# Minibinder variants against an Anopheles MD-2-related lipid-recognition protein

The target was an MD-2-related lipid-recognition domain-containing protein from Anopheles.

Target sequence: MLKAFLYALCIVSAGSLKVVFENFVQLSGFDILLADLRVRKFNRTMTVLNGSFIVLNPLNNSFELTLDLFHSRLGNQQFNHYPMKLPACGCCDFFDNLQMTYERQVSVIENLPEIGECPFSPRHVNMIDFAFPQEVVSTVMPRGLWKALITAKLDGKEMVSYYFLVKGYDDF

Starting binder sequence: MTIEELLSNKLFSKFMAKFYTLEQAEEMIMKFFAEFDELERQKEEQGGEFTPEQLNRALEVLENFLMIAGHIIVKIKQ

Predicted complex (target, then binder):
């Protein structure tokens, strides 16, 4: 039964996956971090992030980040929480792991901290025509709308939150 | 390309694997099995067809299972 369902799902996912940024929204913490990012249409089929992720205060591992993922299979406002969540991780450790895993993909972003740099000093982290890197996700990624909610907490208190929306679809 | 390569050879699974234990990932797989079995039980009790809502949920569960299976494969290889 399980093998038959896995095989059927692989067959159904025969289309070529494409993922694009749909939106970015900062919800809180504008006195600590100002994420002045916008999604812009780069061409008929591609969107990019443009602007600055402005760190206003030094951030250390006392600031713990979580990542929650939500998926709308129908592409509407009916989101289901993706059960594999990022457990709380110190800010410096989060960005070290980001850089180690996605080195090539993030190398075009200006002023990210160097690996091992802590605290993350105040700066403008600049994104110029940053497209969603397609190699991040597998062809089995469910299509539809995905929300990635990032929350930073200090001593259990929410200090900053923001989310990305991305859309996954089949491109023929 | 193997099924393992299809499911696990992507950077998101490598990133996620740094932040969870194998036990946590396996618990999530067991929860998906339980939910899918419950949907199948409901289908059989109601005449052998899913409602549109049940079908959508069943597909979501199976899709999530594929993503998490990829995370487990990467975690085992660490």
């Amino acid at each position: 039964m399980l093998k038959a369902f896995l095989y059927a799902l692989c067959i159904v996912s025969a289309g070529s996956l494409k993922v694009v940024f749909e939106n970015f929204v900062q919800l809180s913490g504008f006195d600590i971090l100002l994420a002045d990012l916008r999604v812009r249409k780069f061409n008929r089929t591609m969107t990019v992030l443009n602007g600055s992720f402005i760190v206003l205060n030094p951030l250390n591992n006392s600031f713990e980040l979580t990542l929650d993922l939500f998926h709308s299979r129908l592409g509407n406002q009916q989101f289901n929480h993706y059960p594999m969540k990022l457990p709380a991780c110190g800010c410096c450790d989060f960005f070290d792991n980001l850089q180690m895993t996605y080195e090539r993909q993030v190398s075009v972003i200006e002023n990210l901290p160097e690996i091992g740099e802590c605290p993350f000093s105040p700066r403008h982290v600049n994104m110029i025509d940053f497209a969603f890197p397609q190699e991040v996700v597998s062809t089995v990624m469910p299509r539809g709308l995905w929300k990635a909610l990032i929350t930073a907490k200090l001593d259990g208190k929410e200090m900053v939150s923001y989310y990305f929306l991305v859309k996954g679809y089949d491109d023929f | 390309m193997t099924i393992e390569e299809l499911l696990s050879n992507k950077l998101f699974s490598k990133f996620m694997a740094k932040f969870y234990t194998l036990e946590q990932a396996e618990e999530m797989i067991m929860k998906f099995f339980a939910e899918f079995d419950e949907l199948e039980r409901q289908k059989e009790e109601q005449g052998g067809e899913f409602t549109p809502e049940q079908l959508n949920r069943a597909l979501e569960v199976l899709e999530n299972f594929l993503m998490i299976a990829g995370h487990i494969i990467v975690k085992i290889k660490q």

All structures and binding outcomes described here were computed, and none was measured in an experiment.

## Round 1: L11E

L11E, in binder helix 2, was predicted to be strongly deleterious. Leu11 had rested against target Tyr102, with backbone hydrogen bonds to Tyr102 and Val136. The glutamate variant could not be placed reliably on the target, perhaps because a charge suited this nonpolar contact poorly. The starting sequence remained the working design.

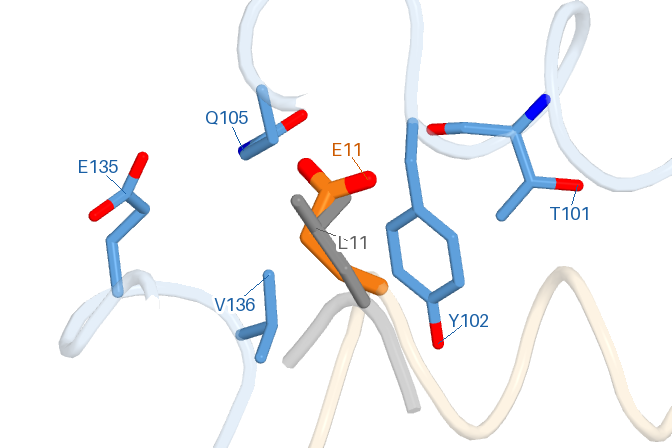
L11E near target Tyr102, Glu135 and Val136, with the old side chain in gray, the new one in orange and target residues in blue. Throughout, dashed lines are the polar contacts of just the one model drawn; the text follows the consensus of the predictions, so the two can differ.

## Round 2: F65L

F65L, in helix 4, was predicted to be neutral and was not kept. Phe65 had made no consistent target contact, and leucine only grazed target Ala4. Binder Phe33 gained a contact with target Phe5, without evident benefit.

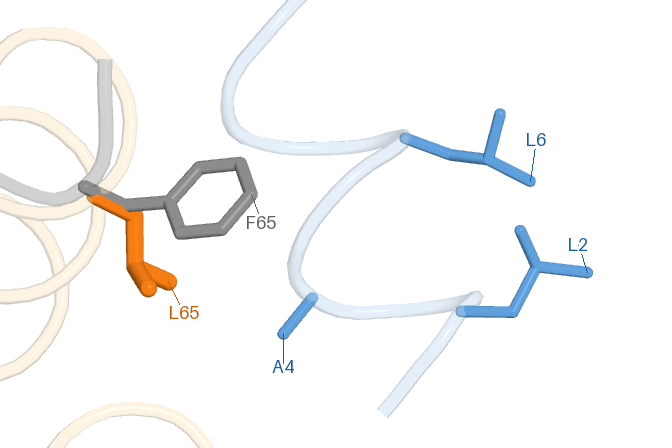
F65L with target Leu2, Ala4 and Leu6.

## Round 3: K14M

The predicted effect of K14M, in helix 2, was strongly negative, and it was dropped. Lys14 had only brushed target Thr101, yet the methionine variant had no reliable modelled position on the target. The substitution removed a positive charge, but so slight a contact did not explain the loss.

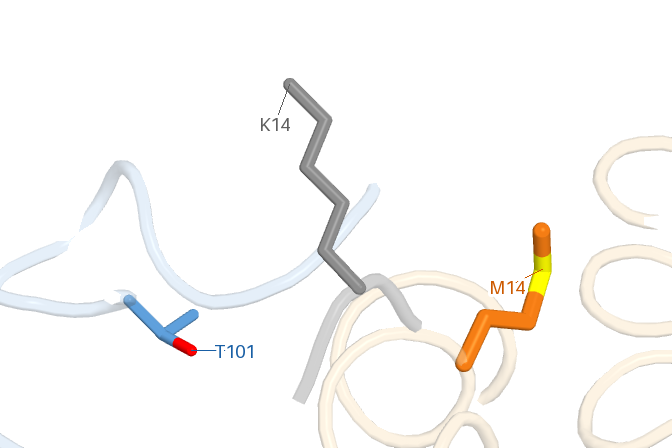
K14M near target Thr101, with the variant laid onto the earlier design's pose.

## Round 4: F65I

F65I was computed to be favorable and entered the working design. Unlike phenylalanine, isoleucine lightly touched Ala4 and Phe5 in the target's N-terminal helix. Binder Leu7 also met target Phe5, binder Glu40 formed a salt bridge with target Lys3, and binder Asn64 shifted from target Tyr82 to Pre-strand neighbor Pro83. Since leucine had made no difference, the gain may have come from isoleucine's branching close to the backbone rather than from removal of the ring alone.

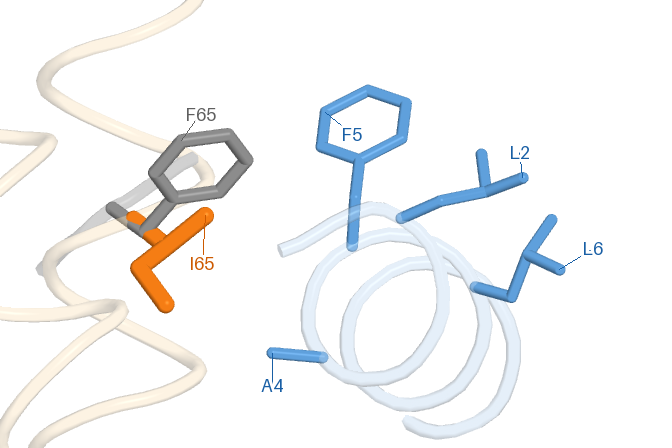
F65I with target Leu2, Ala4, Phe5 and Leu6.

## Round 5: K10S

K10S, in the loop before helix 2, was predicted to be beneficial and was carried forward with F65I. Lys10 had no stable target contact in the working design, whereas serine lay against target Val137 and Ser138. Binder Ile3, Leu7 and Leu11 gained contacts with target Leu9, Val140 and Gln105, respectively, although Leu11 lost its packing against Val136. A small side chain probably fitted more closely against this target loop.

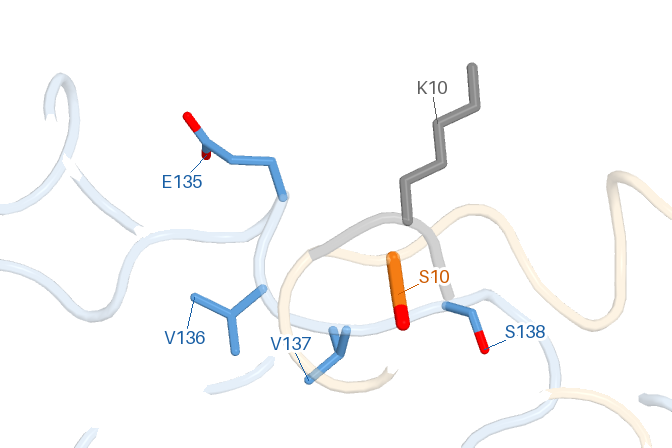
K10S beside the target stretch from Glu135 to Ser138.

## Round 6: L11E

On the updated working design, L11E was computed to be unfavorable, so leucine stayed. Leu11 had contacted target Tyr102, Gln105 and Glu135. Glutamate kept the Tyr102 contacts and touched Val136, but lost the other packing and the backbone hydrogen bonds to Glu135 and Val136. Binder Phe12 and Lys18 also lost packing, suggesting a disturbance along helix 2.

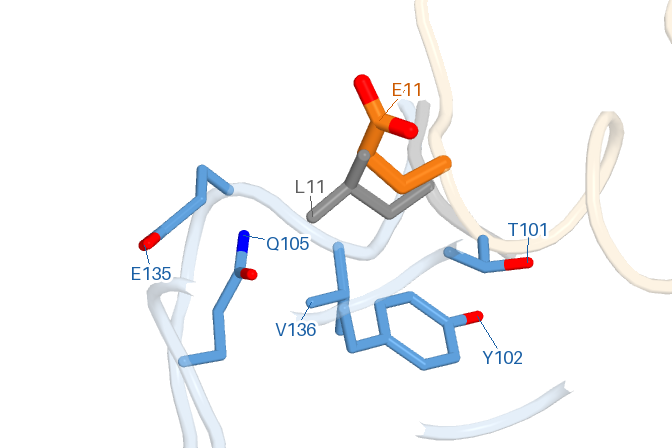
L11E with target Tyr102, Gln105, Glu135 and Val136.

## Round 7: L62Y

L62Y, in helix 4, had a negative predicted effect and was set aside. Leu62 had nestled among Ala4, Tyr7, Ala8 and Ile11 on one face of the target's N-terminal helix. Tyrosine retained only Ala8, probably because its large, polar-tipped ring fitted that hydrophobic patch poorly.

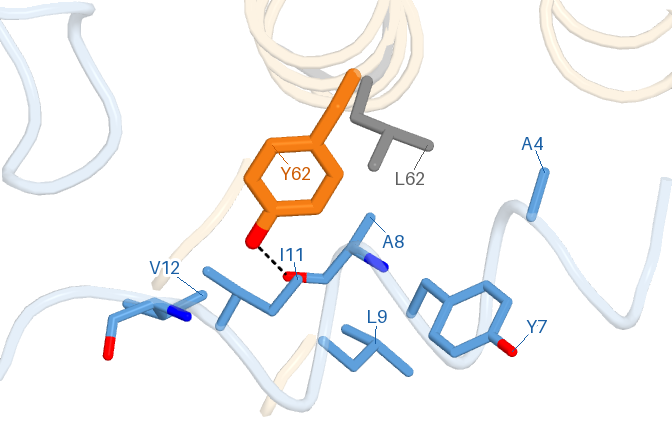
L62Y with target Ala4, Tyr7, Ala8 and Ile11.

## Round 8: K18T

K18T, in helix 2, was predicted to be neutral, and lysine was retained. Lys18 had leaned on target Asn97 and hydrogen-bonded to Thr101, while the shorter threonine scarcely reached Asn97. That hydrogen bond apparently contributed little.

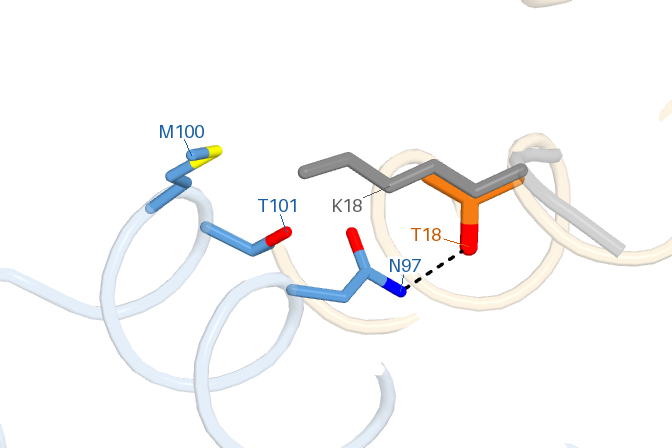
K18T with target Asn97, Met100 and Thr101.

## Round 9: F32Q

For F32Q, in helix 3, the predicted effect was positive, and it joined F65I and K10S in the working design. Phe32 had pressed against target Pro83, which glutamine only skimmed. Binder Leu59, Glu60 and Ile68 gained packing against target Ile11, His71 and Pro83, respectively, while binder Phe12 lost target Tyr82 and binder Met67 lost target Val140. Removing the rigid ring may have let helix 4 settle more favorably.

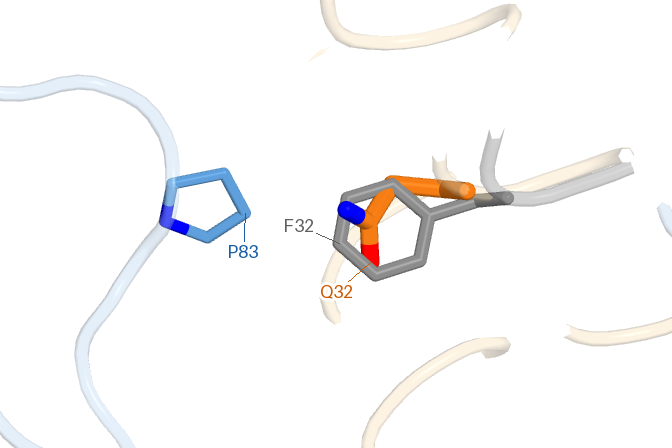
F32Q beside target Pro83.

## Round 10: L7E

L7E, in helix 1, was predicted to be deleterious and was discarded. Leu7 had touched both Phe5 and Val140 of the target, but glutamate held no lasting contact, as might be expected of a charge facing nonpolar side chains. Binder Ile3, Ser10 and Leu59 each lost a contact too, and new ones from binder Met1 and Met67 did not compensate.

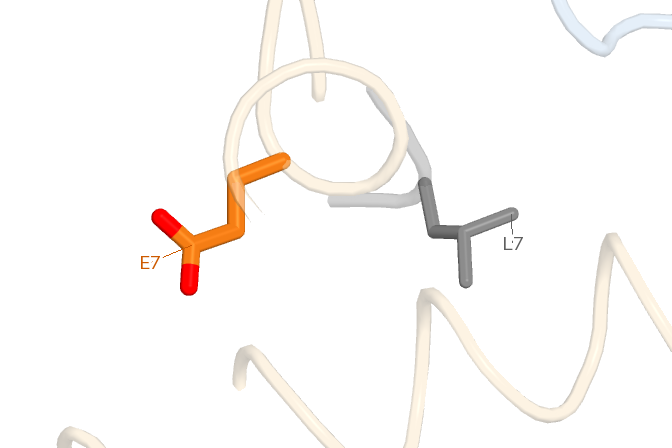
L7E, with the old binder laid onto the new pose and no target residue near enough to be drawn.

## Round 11: E40D

The predicted effect of E40D, in helix 3, was negligible, leaving the working design unchanged. The shorter aspartate preserved glutamate's salt bridge with target Lys3, while binder Ile68 lost contact with target Pro83.

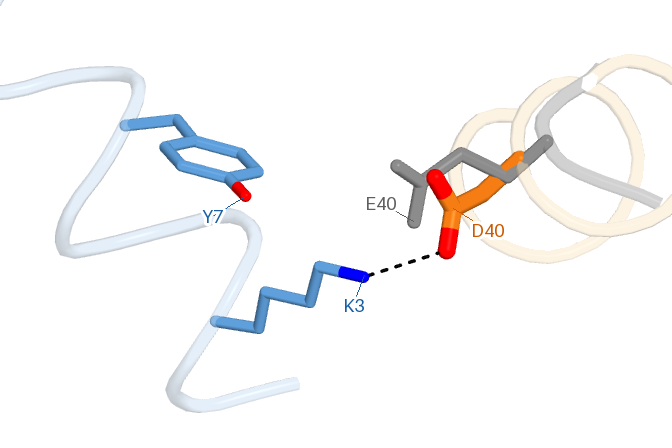
E40D with target Lys3 and Tyr7.

## Round 12: E40S

E40S was predicted to be neutral and was not adopted. Serine gave up the salt bridge with target Lys3, and binder Ile68 again left target Pro83. With glutamate, aspartate and serine faring alike, the charge pair seemed dispensable, as salt bridges can be when water competes for both partners.

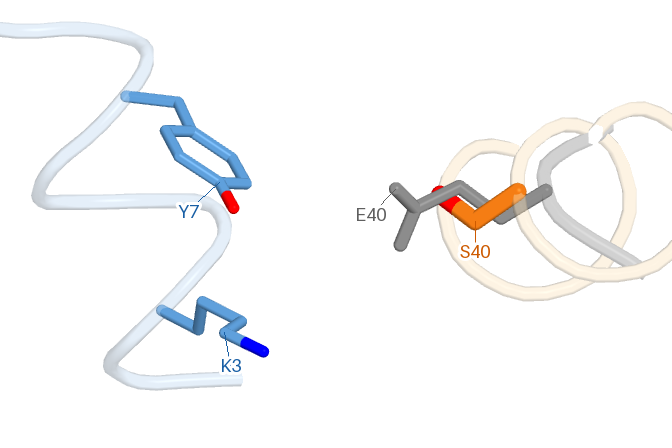
E40S with target Lys3 and Tyr7.

## Round 13: L11E

With Gln32 now present in the binder, L11E had a negative predicted effect and was rejected. Glutamate kept the backbone hydrogen bonds to target Glu135 and Val136 and lay against Tyr102 and Val136. It lost leucine's backbone hydrogen bond to Tyr102 and its packing against Gln105 and Glu135. The details varied between backgrounds, but each pointed to a preference for a nonpolar side chain over an acidic one.

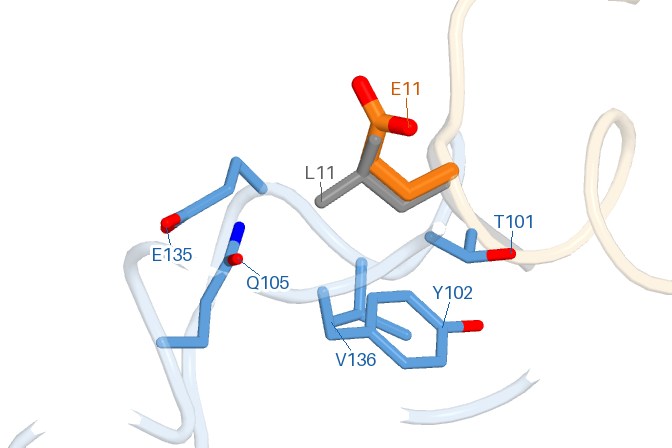
L11E among target Tyr102, Gln105, Glu135 and Val136.

## Round 14: Q32M

Q32M was computed to be neither favorable nor unfavorable, so glutamine stayed. Methionine restored fuller contact with target Pro83, which binder Ile68 lost, and binder Leu66 reached target Phe5. Because methionine matched glutamine, the earlier gain here probably reflected flexibility or reduced bulk more than polarity.

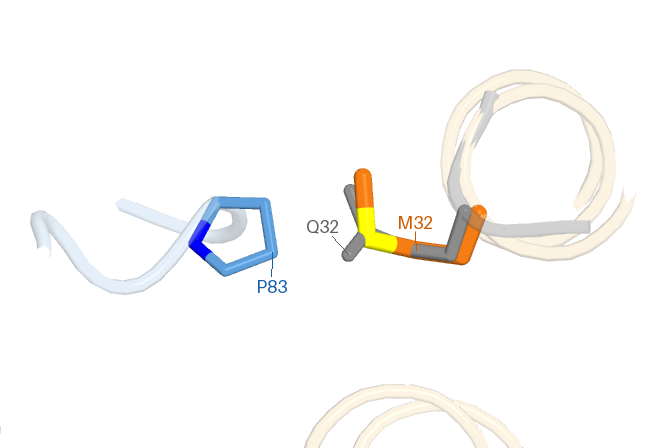
Q32M beside target Pro83.

## Round 15: M67V

M67V, in helix 4, was computed to be highly unfavorable and was not kept. Valine contacted target Tyr82 and Pro142 just as methionine had. Elsewhere, binder Leu11 lost its hydrogen bond to target Tyr102, and binder Met16 and Met28 lost target Met84 and Pro83, respectively, although binder Glu60 and Asn64 gained contacts. The short, branched valine may have reached its partners only by shifting the binder.

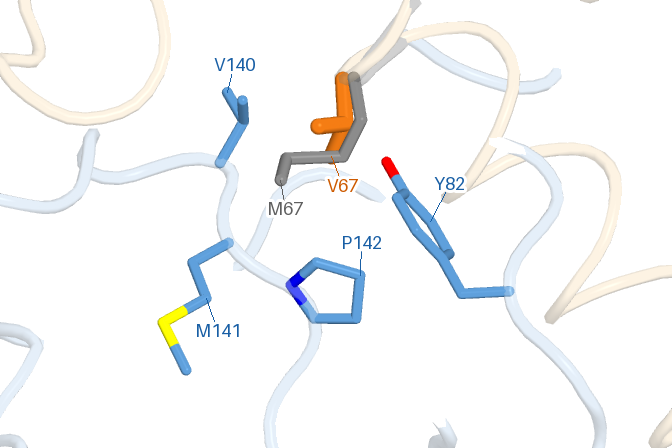
M67V with target Tyr82, Val140, Met141 and Pro142.

## Round 16: F33Y

F33Y, in helix 3, was predicted to be neutral, and phenylalanine remained. Both rings lay against target Met1 and Ala4, so the added hydroxyl appeared to be tolerated without contributing. Binder Ile65 made fuller contact with target Phe5.

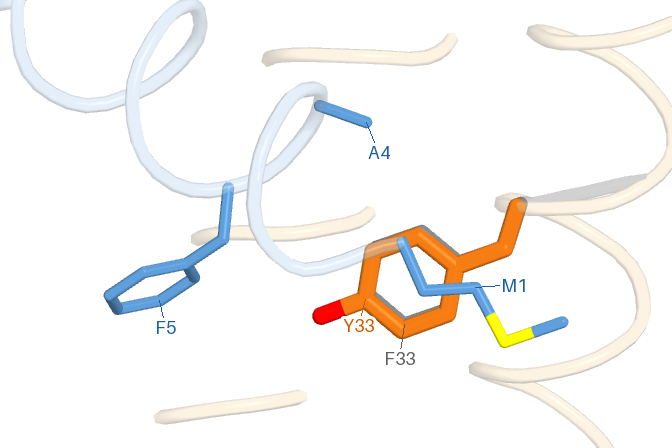
F33Y with target Met1, Ala4 and Phe5.

## Round 17: H71Y

H71Y, in binder helix 4, was predicted to be severely deleterious and was dropped. The histidine had hydrogen-bonded to target Tyr82 and rested on Met84, and tyrosine kept only the Met84 contact. As with M67V, binder Leu11 lost its hydrogen bond to target Tyr102 and binder Met28 lost target Pro83. The longer side chain probably could not reproduce histidine's hydrogen-bond geometry.

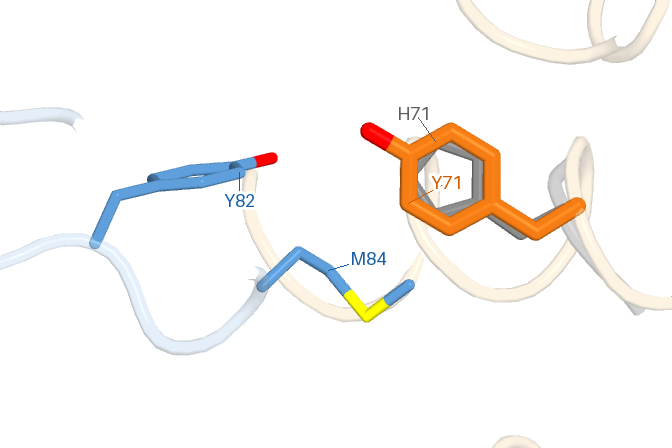
H71Y with target Tyr82 and Met84.

## The final design

The best design carried K10S, F32Q and F65I, and its predicted binding was far more favorable than that of the start.

Final binder sequence: MTIEELLSNSLFSKFMAKFYTLEQAEEMIMKQFAEFDELERQKEEQGGEFTPEQLNRALEVLENILMIAGHIIVKIKQ

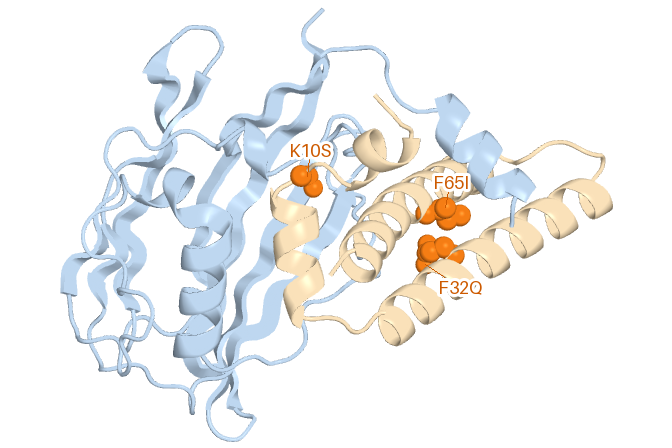
The final complex, with the target in pale blue, the binder in pale orange and the side chains changed by K10S, F32Q and F65I as orange spheres.

## What the predictions favor

The predictions favored a largely hydrophobic interface with closely fitted side chains. On the binder, that meant leucine at position 11 against target Tyr102, at 7 against target Phe5 and Val140, and at 62 along the target's N-terminal helix. Near target Tyr82, they favored a long, flexible methionine at 67 and a hydrogen-bonding histidine at 71. Binder Phe12, Phe15 and Phe19 also packed against the target but were never varied.

At supporting binder positions, the models preferred a small serine at 10, isoleucine at 65 and a flexible, nonaromatic residue at 32. Lysine was preferred at 14 for unclear reasons, while positions 18, 33 and 40 tolerated the substitutions tried. The predictions argued against glutamate at 7 or 11, tyrosine at 62 or 71, valine at 67 and methionine at 14.